# Nanobody variants against a KTSC domain-containing protein

The target is a KTSC domain-containing protein from Alphaproteobacteria.

Target sequence: MPPVSSTAIGYVAFNNKLQTLTITFRKRGRYTYYGISQEVFAAFLAASSKGRFFNFSIKDSYEYTRA

Starting nanobody, numbered sequentially rather than by an antibody scheme: QVQLVESGGGLVQAGGSLRLSCAASGLTLDNYLIAWFRRAPGKEREFVAAIFWSHGSAYYADSVKGRFTISRDHAKNTVSLQMNSLRPEDTAVYYCAAIDLSHGRYDDGRLLNAYWGQGTRVTVSA

Co-folded model of the target and the binder:
């Protein structure tokens, strides 16, 4: 998946039981990332740039499906 | 009935310290991330710090790292924010939030499915 800017992320849903992070990108659709820990979700919330965090810490590190 | 009640705000000179508290009632915090957000006049709410109630791991916004410390007290069911080396830029209303990790939802800068306190005002004078 190509890199995204910080404004590309619109909607994020985290489910700790399933360890999934579902991201709806403003222009790229919805993706579900698997094996996302609650610690990674907390770090995402704390990041000053959500898009930069996604690019460096999530994009190439976890399996995903496209909805 | 769930309540989050913040306290400890006030007026302080730059370089000073304040300690904020967030007391939770009516809620079992085991699966919650407890966070502080702040809103300065004319600005959007921004993340400050968070702590996992269950294991105590803490997270900080870059602007407050090294100056602020978040902690929890299981016996009192409270989360505290120790704020040192305060600057005028830290002036804001500070809000406590309890974020349900089972159903955490974030939409365009807004936390959904979170409980929020009423806020406590912090003013840092030059």
């Amino acid at each position: 998946m190509p890199p995204v800017s910080s404004t590309a992320i619109g909607y994020v849903a985290f489910n700790n039981k399933l360890q999934t992070l579902t991201i709806t990108f403003r222009k790229r659709g919805r993706y579900t990332y698997y094996g996302i820990s609650q610690e990674v979700f907390a770090a995402f919330l704390a990041a000053s740039s959500k898009g930069r965090f996604f690019n460096f810490s999530i994009k190439d590190s976890y399996e995903y499906t496209r909805a | 009935q769930v309540q989050l009640v913040e306290s400890g705000g006030g007026l302080v000179q730059a370089g000073g310290s304040l300690r904020l508290s967030c007391a939770a009632s009516g809620l079992t915090l085991d699966n919650y991330l407890i966070a502080w957000f702040r809103r300065a006049p004319g600005k959007e709410r921004e993340f400050v710090a968070a702590i996992f109630w269950s294991h105590g791991s803490a997270y900080y916004a870059d602007s407050v790292k090294g100056r602020f410390t978040i902690s929890r007290d299981h016996a009192k069911n409270t989360v505290s924010l120790q704020m040192n080396s305060l600057r005028p830029e830290d002036t804001a209303v500070y809000y406590c939030a309890a974020i349900d990790l089972s159903h955490g939802r974030y939409d365009d800068g807004r936390l959904l499915n979170a409980y929020w306190g009423q806020g406590t005002r912090v003013t840092v004078s030059a």

All structures and outcomes here are computed predictions, not experimental measurements.

## 1. L101F+D108L

Predicted affinity falls with L101F+D108L, both in CDR3. In the starting binder, Leu101 packs against target Gln38 and shares a backbone hydrogen bond with target Asn16. Binder Asp108 pairs its backbone with target Gly10 and forms a salt bridge with target Arg26. Leucine cannot keep that charge pair, a plausible cost, but the mutant has no reliable pose and neither replacement can be singled out.

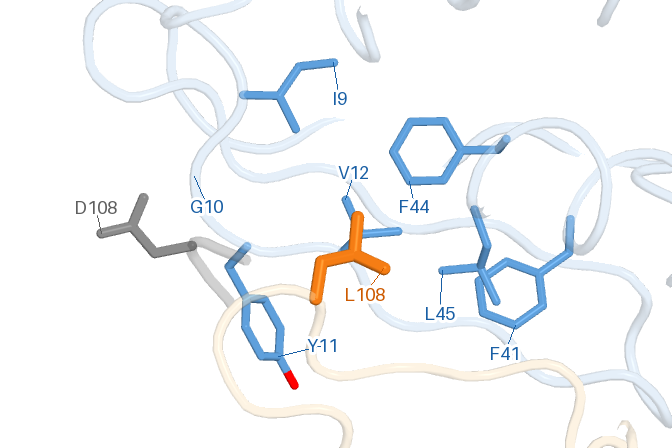
D108L overlaid on the earlier pose, with the old side chain gray, the new one orange and target residues including Gly10, Tyr11 and Val12 blue. Each close-up shows one of several predicted models, with close polar atoms joined by dashes; a bond that most other predictions lack is treated as absent in the text.

## 2. H55M+S102E

H55M+S102E lowers predicted affinity. The incumbent's His55, in CDR2, hydrogen-bonds to target Gln38, while its Ser102 only grazes target Phe14, Asn15 and Asn16. Methionine is a poor substitute for a hydrogen-bonding side chain, though the mutant's placement is too uncertain to confirm that explanation.

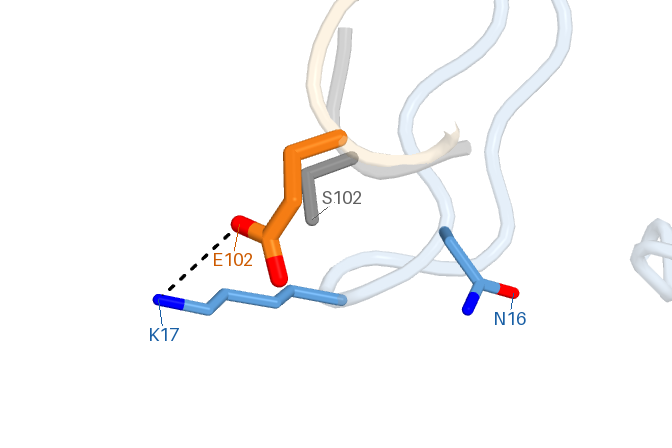
S102E beside target Asn16 and Lys17.

## 3. S102R

With S102R, predicted affinity is about unchanged, and the starting design stays. Binder Ser102 has little contact to lose, which may explain the tolerance. Where the long, charged arginine goes is unresolved.

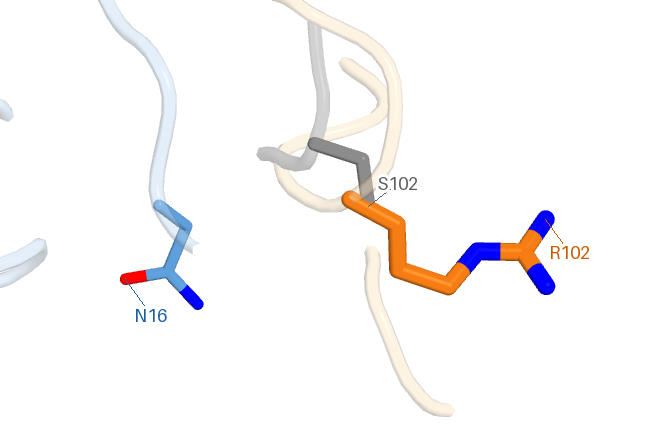
S102R near target Asn16.

## 4. G104V

Predicted affinity rises sharply with G104V, which becomes the incumbent. This CDR3 position keeps its backbone hydrogen bond with target Phe14, and the new side chain nestles against target Phe14 and Phe41. Valine probably helps by covering aromatic surface that glycine leaves open, and it may also stiffen the loop. The gain comes although binder Leu33 and Leu111 lose their respective contacts with target Ala42 and Leu45.

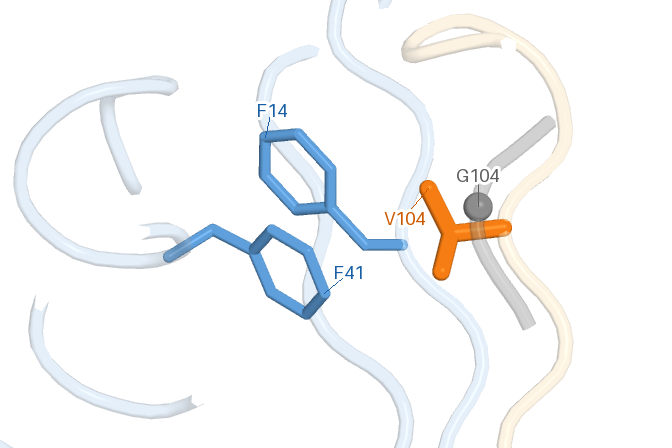
G104V with target Phe14 and Phe41.

## 5. H55S+D107S

H55S+D107S brings a large fall in predicted affinity. Binder Ser55 loses histidine's hydrogen bond to target Gln38, presumably because it is too short. At binder position 107, packing against target Tyr11 gives way to a hydrogen bond to the backbone of target Gly10. Either loss could matter, and new packing of binder Leu101 against target Asn16 does not compensate.

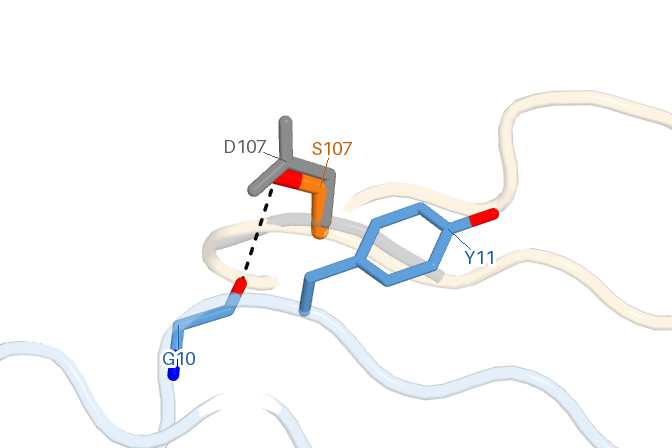
D107S beside target Gly10 and Tyr11.

## 6. Y106I+L112H

Predicted affinity holds roughly steady for Y106I+L112H, so the incumbent stays. Binder Ile106 keeps the backbone hydrogen bond with target Val12 but lacks tyrosine's packing against target Val12, Leu45 and Lys50. Binder His112 loses leucine's faint contact with target Tyr11. Elsewhere, binder Leu101 gains packing against target Gln38, and binder Arg105 loses its hydrogen bond to target Tyr11. The replacements could each be neutral or could cancel.

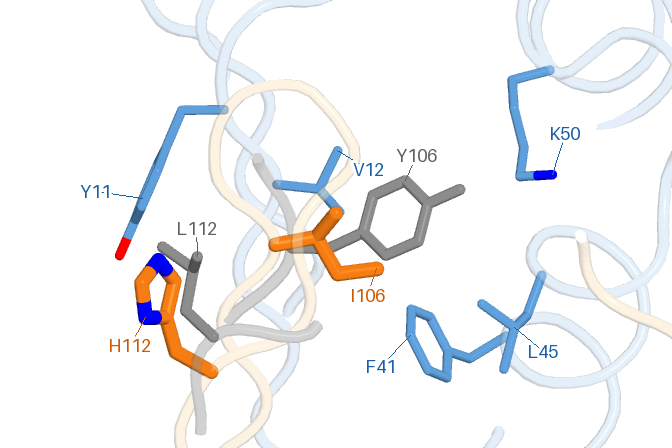
Y106I+L112H with target Tyr11, Val12, Phe41, Leu45 and Lys50.

## 7. I99Y+L101I

For I99Y+L101I, predicted affinity falls steeply. The incumbent's Ile99 brushes target Leu45, and its Leu101 pairs with the backbone of target Asn16. A bulky tyrosine or a branch closer to the backbone might disturb CDR3, but there is no dependable model of the mutant complex to check.

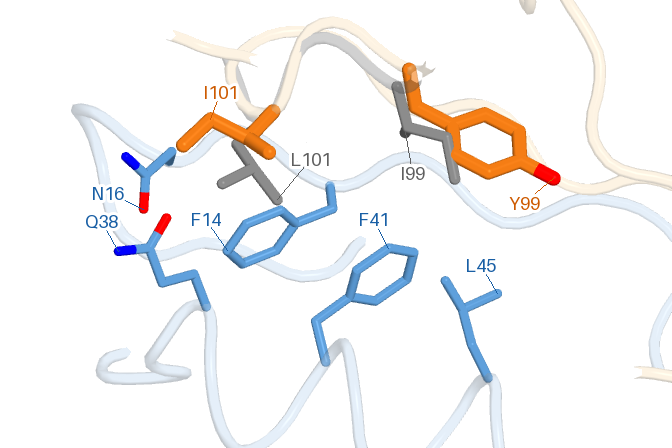
I99Y+L101I among target Phe14, Asn16, Gln38, Phe41 and Leu45.

## 8. F52S+R105M

F52S+R105M sends predicted affinity far down. In CDR2, binder Phe52 lies against the target helix at Gln38, Glu39 and Ala42, whereas serine offers just a hydrogen bond to Gln38. Binder Met105 still rests on target Tyr11, without arginine's hydrogen bond. Binder His55 also loses its bond to target Gln38 and binder Tyr59 leaves target Ala43, although binder Leu101 gains packing against target Asn16. A looser hold on the helix may contribute.

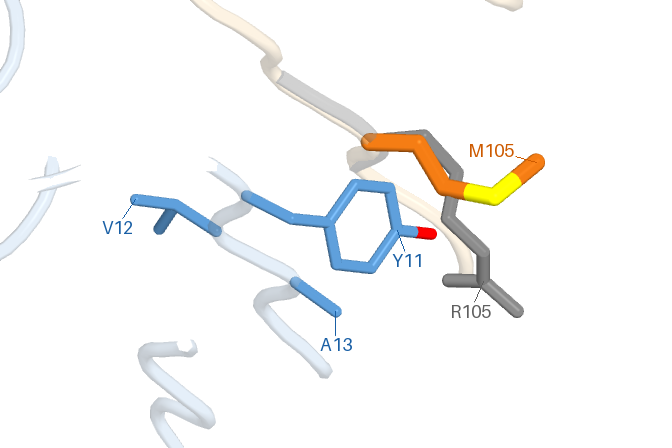
R105M beside target Tyr11, Val12 and Ala13.

## 9. L101T

L101T alone produces a large fall in predicted affinity. The backbone hydrogen bond with target Asn16 disappears, and binder Thr101 merely skims target Phe14, Asn16 and Gln38. Leucine's particular nonpolar shape seems to seat this part of the loop, so even a backbone bond can depend on the side chain.

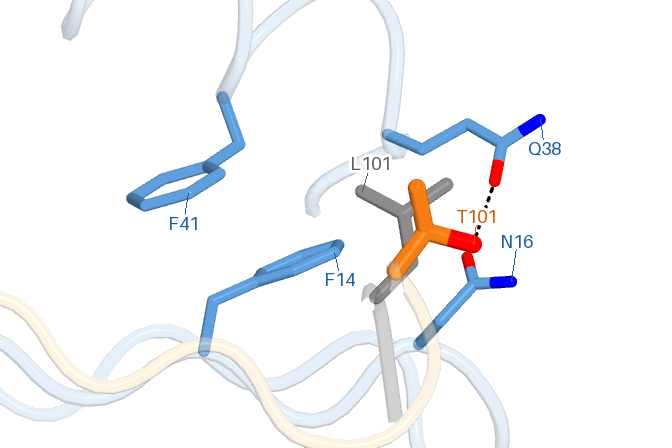
L101T with target Phe14, Asn16, Gln38 and Phe41.

## 10. I99Q

I99Q leaves predicted affinity about level and is not kept. Binder Gln99 gives up a marginal contact with target Leu45. Binder Leu101 gains packing against target Asn16, while binder Asp108 loses its salt bridge with target Arg26, suggesting that this bridge is not essential here.

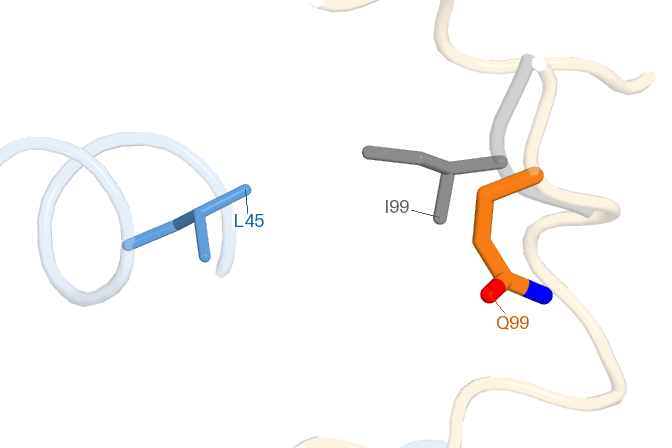
I99Q near target Leu45.

## 11. L112V

Predicted affinity falls heavily with L112V. Binder Leu112 only brushes target Tyr11, and valine makes no lasting target contact. So small a difference does not explain the result; leucine may instead support the shape of CDR3.

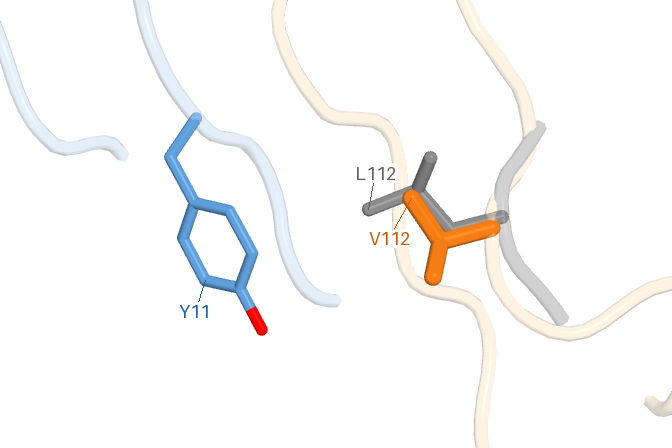
L112V near target Tyr11.

## 12. Y106H

A steep fall in predicted affinity follows Y106H. The incumbent's Tyr106 pairs with the backbone of target Val12 and lies against target Val12, Leu45 and Lys50. Histidine may be too polar for this largely hydrocarbon patch, although the mutant cannot be placed with confidence.

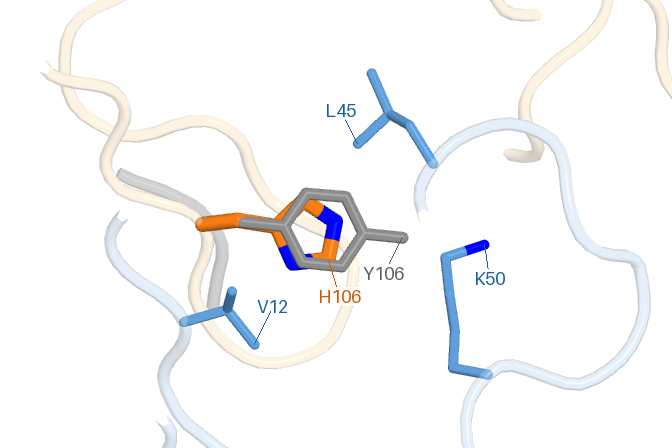
Y106H with target Val12, Leu45 and Lys50.

## 13. I34M

Predicted affinity hardly moves with I34M, and the incumbent stands. Neither side chain at this CDR1 position steadily touches the target. Binder His55 gains a hydrogen bond to target Glu39, to no evident benefit.

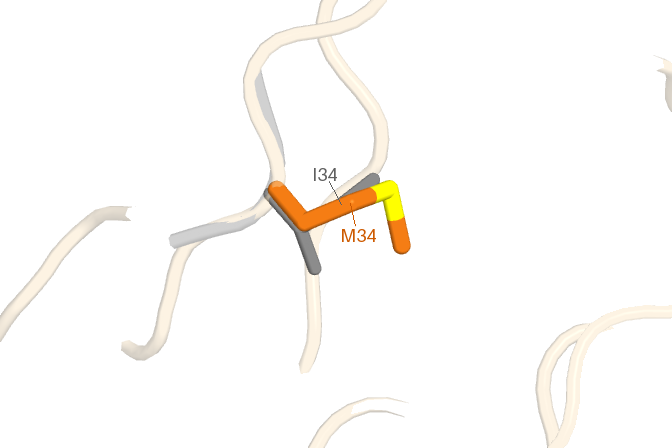
I34M, with no target residue close enough to draw.

## 14. Y106I

Y106I on its own raises predicted affinity and joins G104V in the incumbent. The backbone bond with target Val12 persists, while tyrosine's packing against target Val12, Leu45 and Lys50 goes, so the contacts do not explain the gain. Isoleucine favors an extended backbone and may steady the pairing with the target strand. Comparison with mutant 6 suggests that L112H cancels this benefit.

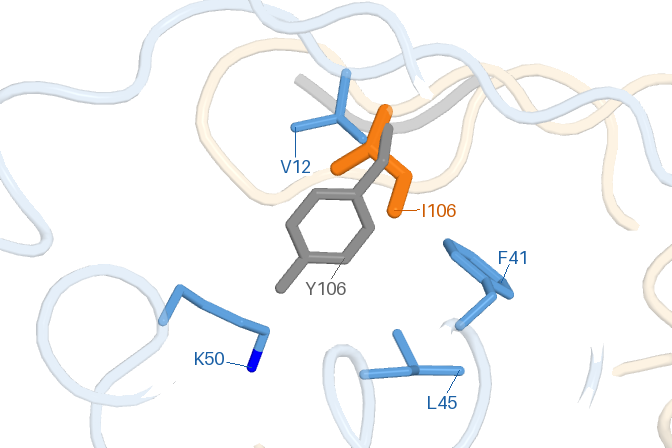
Y106I with target Val12, Phe41, Leu45 and Lys50.

## 15. F52W+I106R

With F52W+I106R, predicted affinity falls sharply. The incumbent's Phe52 covers target Gln38, Glu39 and Ala42, and its Ile106 pairs with target Val12. Tryptophan might crowd the helix, or arginine might be unwelcome near target Leu45 and Lys50. No trustworthy pose emerges to distinguish these ideas.

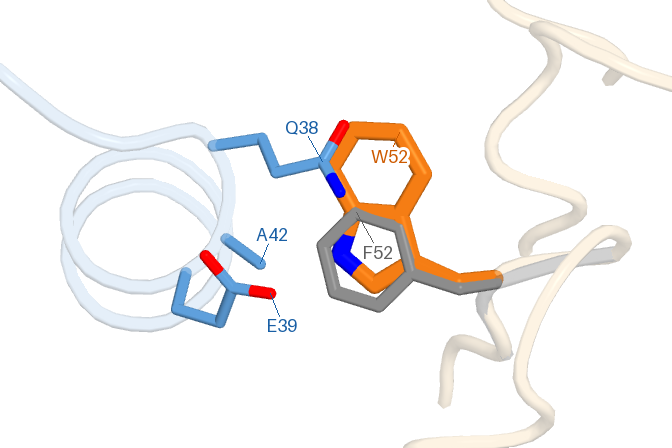
F52W overlaid on the earlier pose, with target Gln38, Glu39 and Ala42.

## 16. H55N+R105Y

H55N+R105Y makes little difference to predicted affinity and is not carried forward. In this incumbent His55 only grazes target Gln38 and Glu39, as does asparagine. Binder Tyr105 preserves packing against target Tyr11 and Ala13 without arginine's hydrogen bond, hinting that the bond is dispensable. Binder Tyr59 and Leu101 gain packing against target Glu39 and Asn16, respectively.

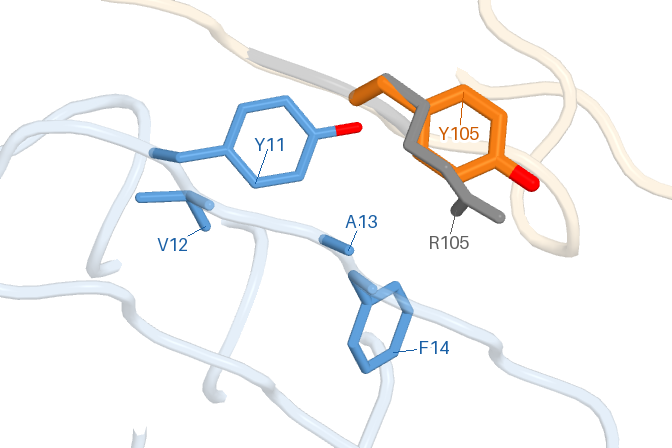
R105Y along target Tyr11, Val12, Ala13 and Phe14.

## 17. F52I+S102N

Predicted affinity rises with F52I+S102N, and both replacements are kept. Binder Ile52 still meets target Gln38 and Glu39, though no longer Ala42. Where the incumbent's Ser102 rests against target Lys17, asparagine hydrogen-bonds to that residue's backbone. Binder Leu101 also gains packing against target Phe14, Gln38 and Phe41. The new bond and a closer fit may both help, but the credit cannot be divided between the replacements.

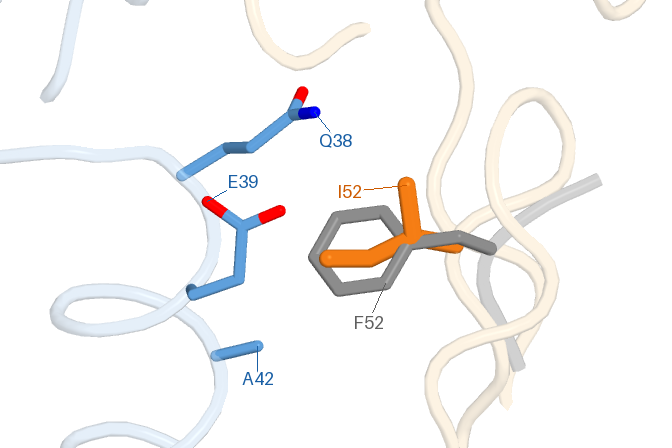
F52I beside target Gln38, Glu39 and Ala42.

## The resulting design and the target's preferences

The best design overall is mutant 17, carrying F52I+S102N+G104V+Y106I, with predicted affinity far above that of the start.

Final sequence: QVQLVESGGGLVQAGGSLRLSCAASGLTLDNYLIAWFRRAPGKEREFVAAIIWSHGSAYYADSVKGRFTISRDHAKNTVSLQMNSLRPEDTAVYYCAAIDLNHVRIDDGRLLNAYWGQGTRVTVSA

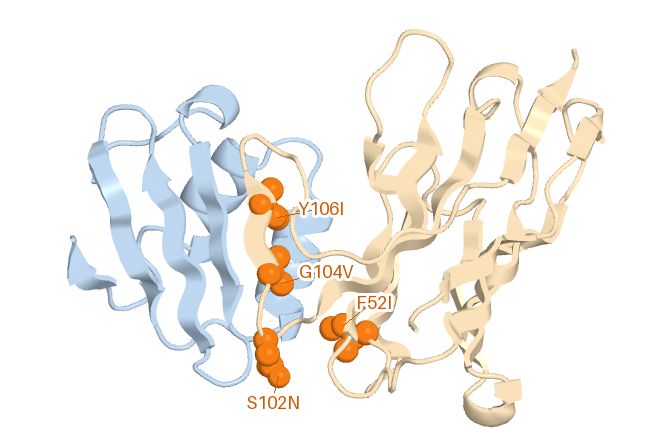
The final complex, with the target pale blue, the binder pale orange and side chains that differ from the start as orange spheres.

The predictions favor a CDR3 that runs along the target's strand, with binder positions 101, 104, 106 and 108 making backbone hydrogen bonds to target Asn16, Phe14, Val12 and Gly10, respectively. The best-supported side chains are nonpolar: valine at 104 against target Phe14 and Phe41, leucine at 101 on the same aromatic patch, and isoleucine at 106. Binder position 105 appears to accept a large side chain that covers target Tyr11, and binder Asp108 retains its salt bridge with target Arg26.

On the target helix, the modelled interface rests on binder Phe47, Ile52 and Tyr59, with binder His55 hydrogen-bonding to target Gln38 and Glu39. The binder's Ile52 and Asn102 are supported only as a pair.

The predictions argue against threonine at binder position 101, histidine at 106, and giving up leucine at 112 despite its scant target contact. Serine or tryptophan at 52, serine or methionine at 55, arginine at 106 and removal of aspartate at 107 or 108 also warrant caution, though each appears only alongside another replacement.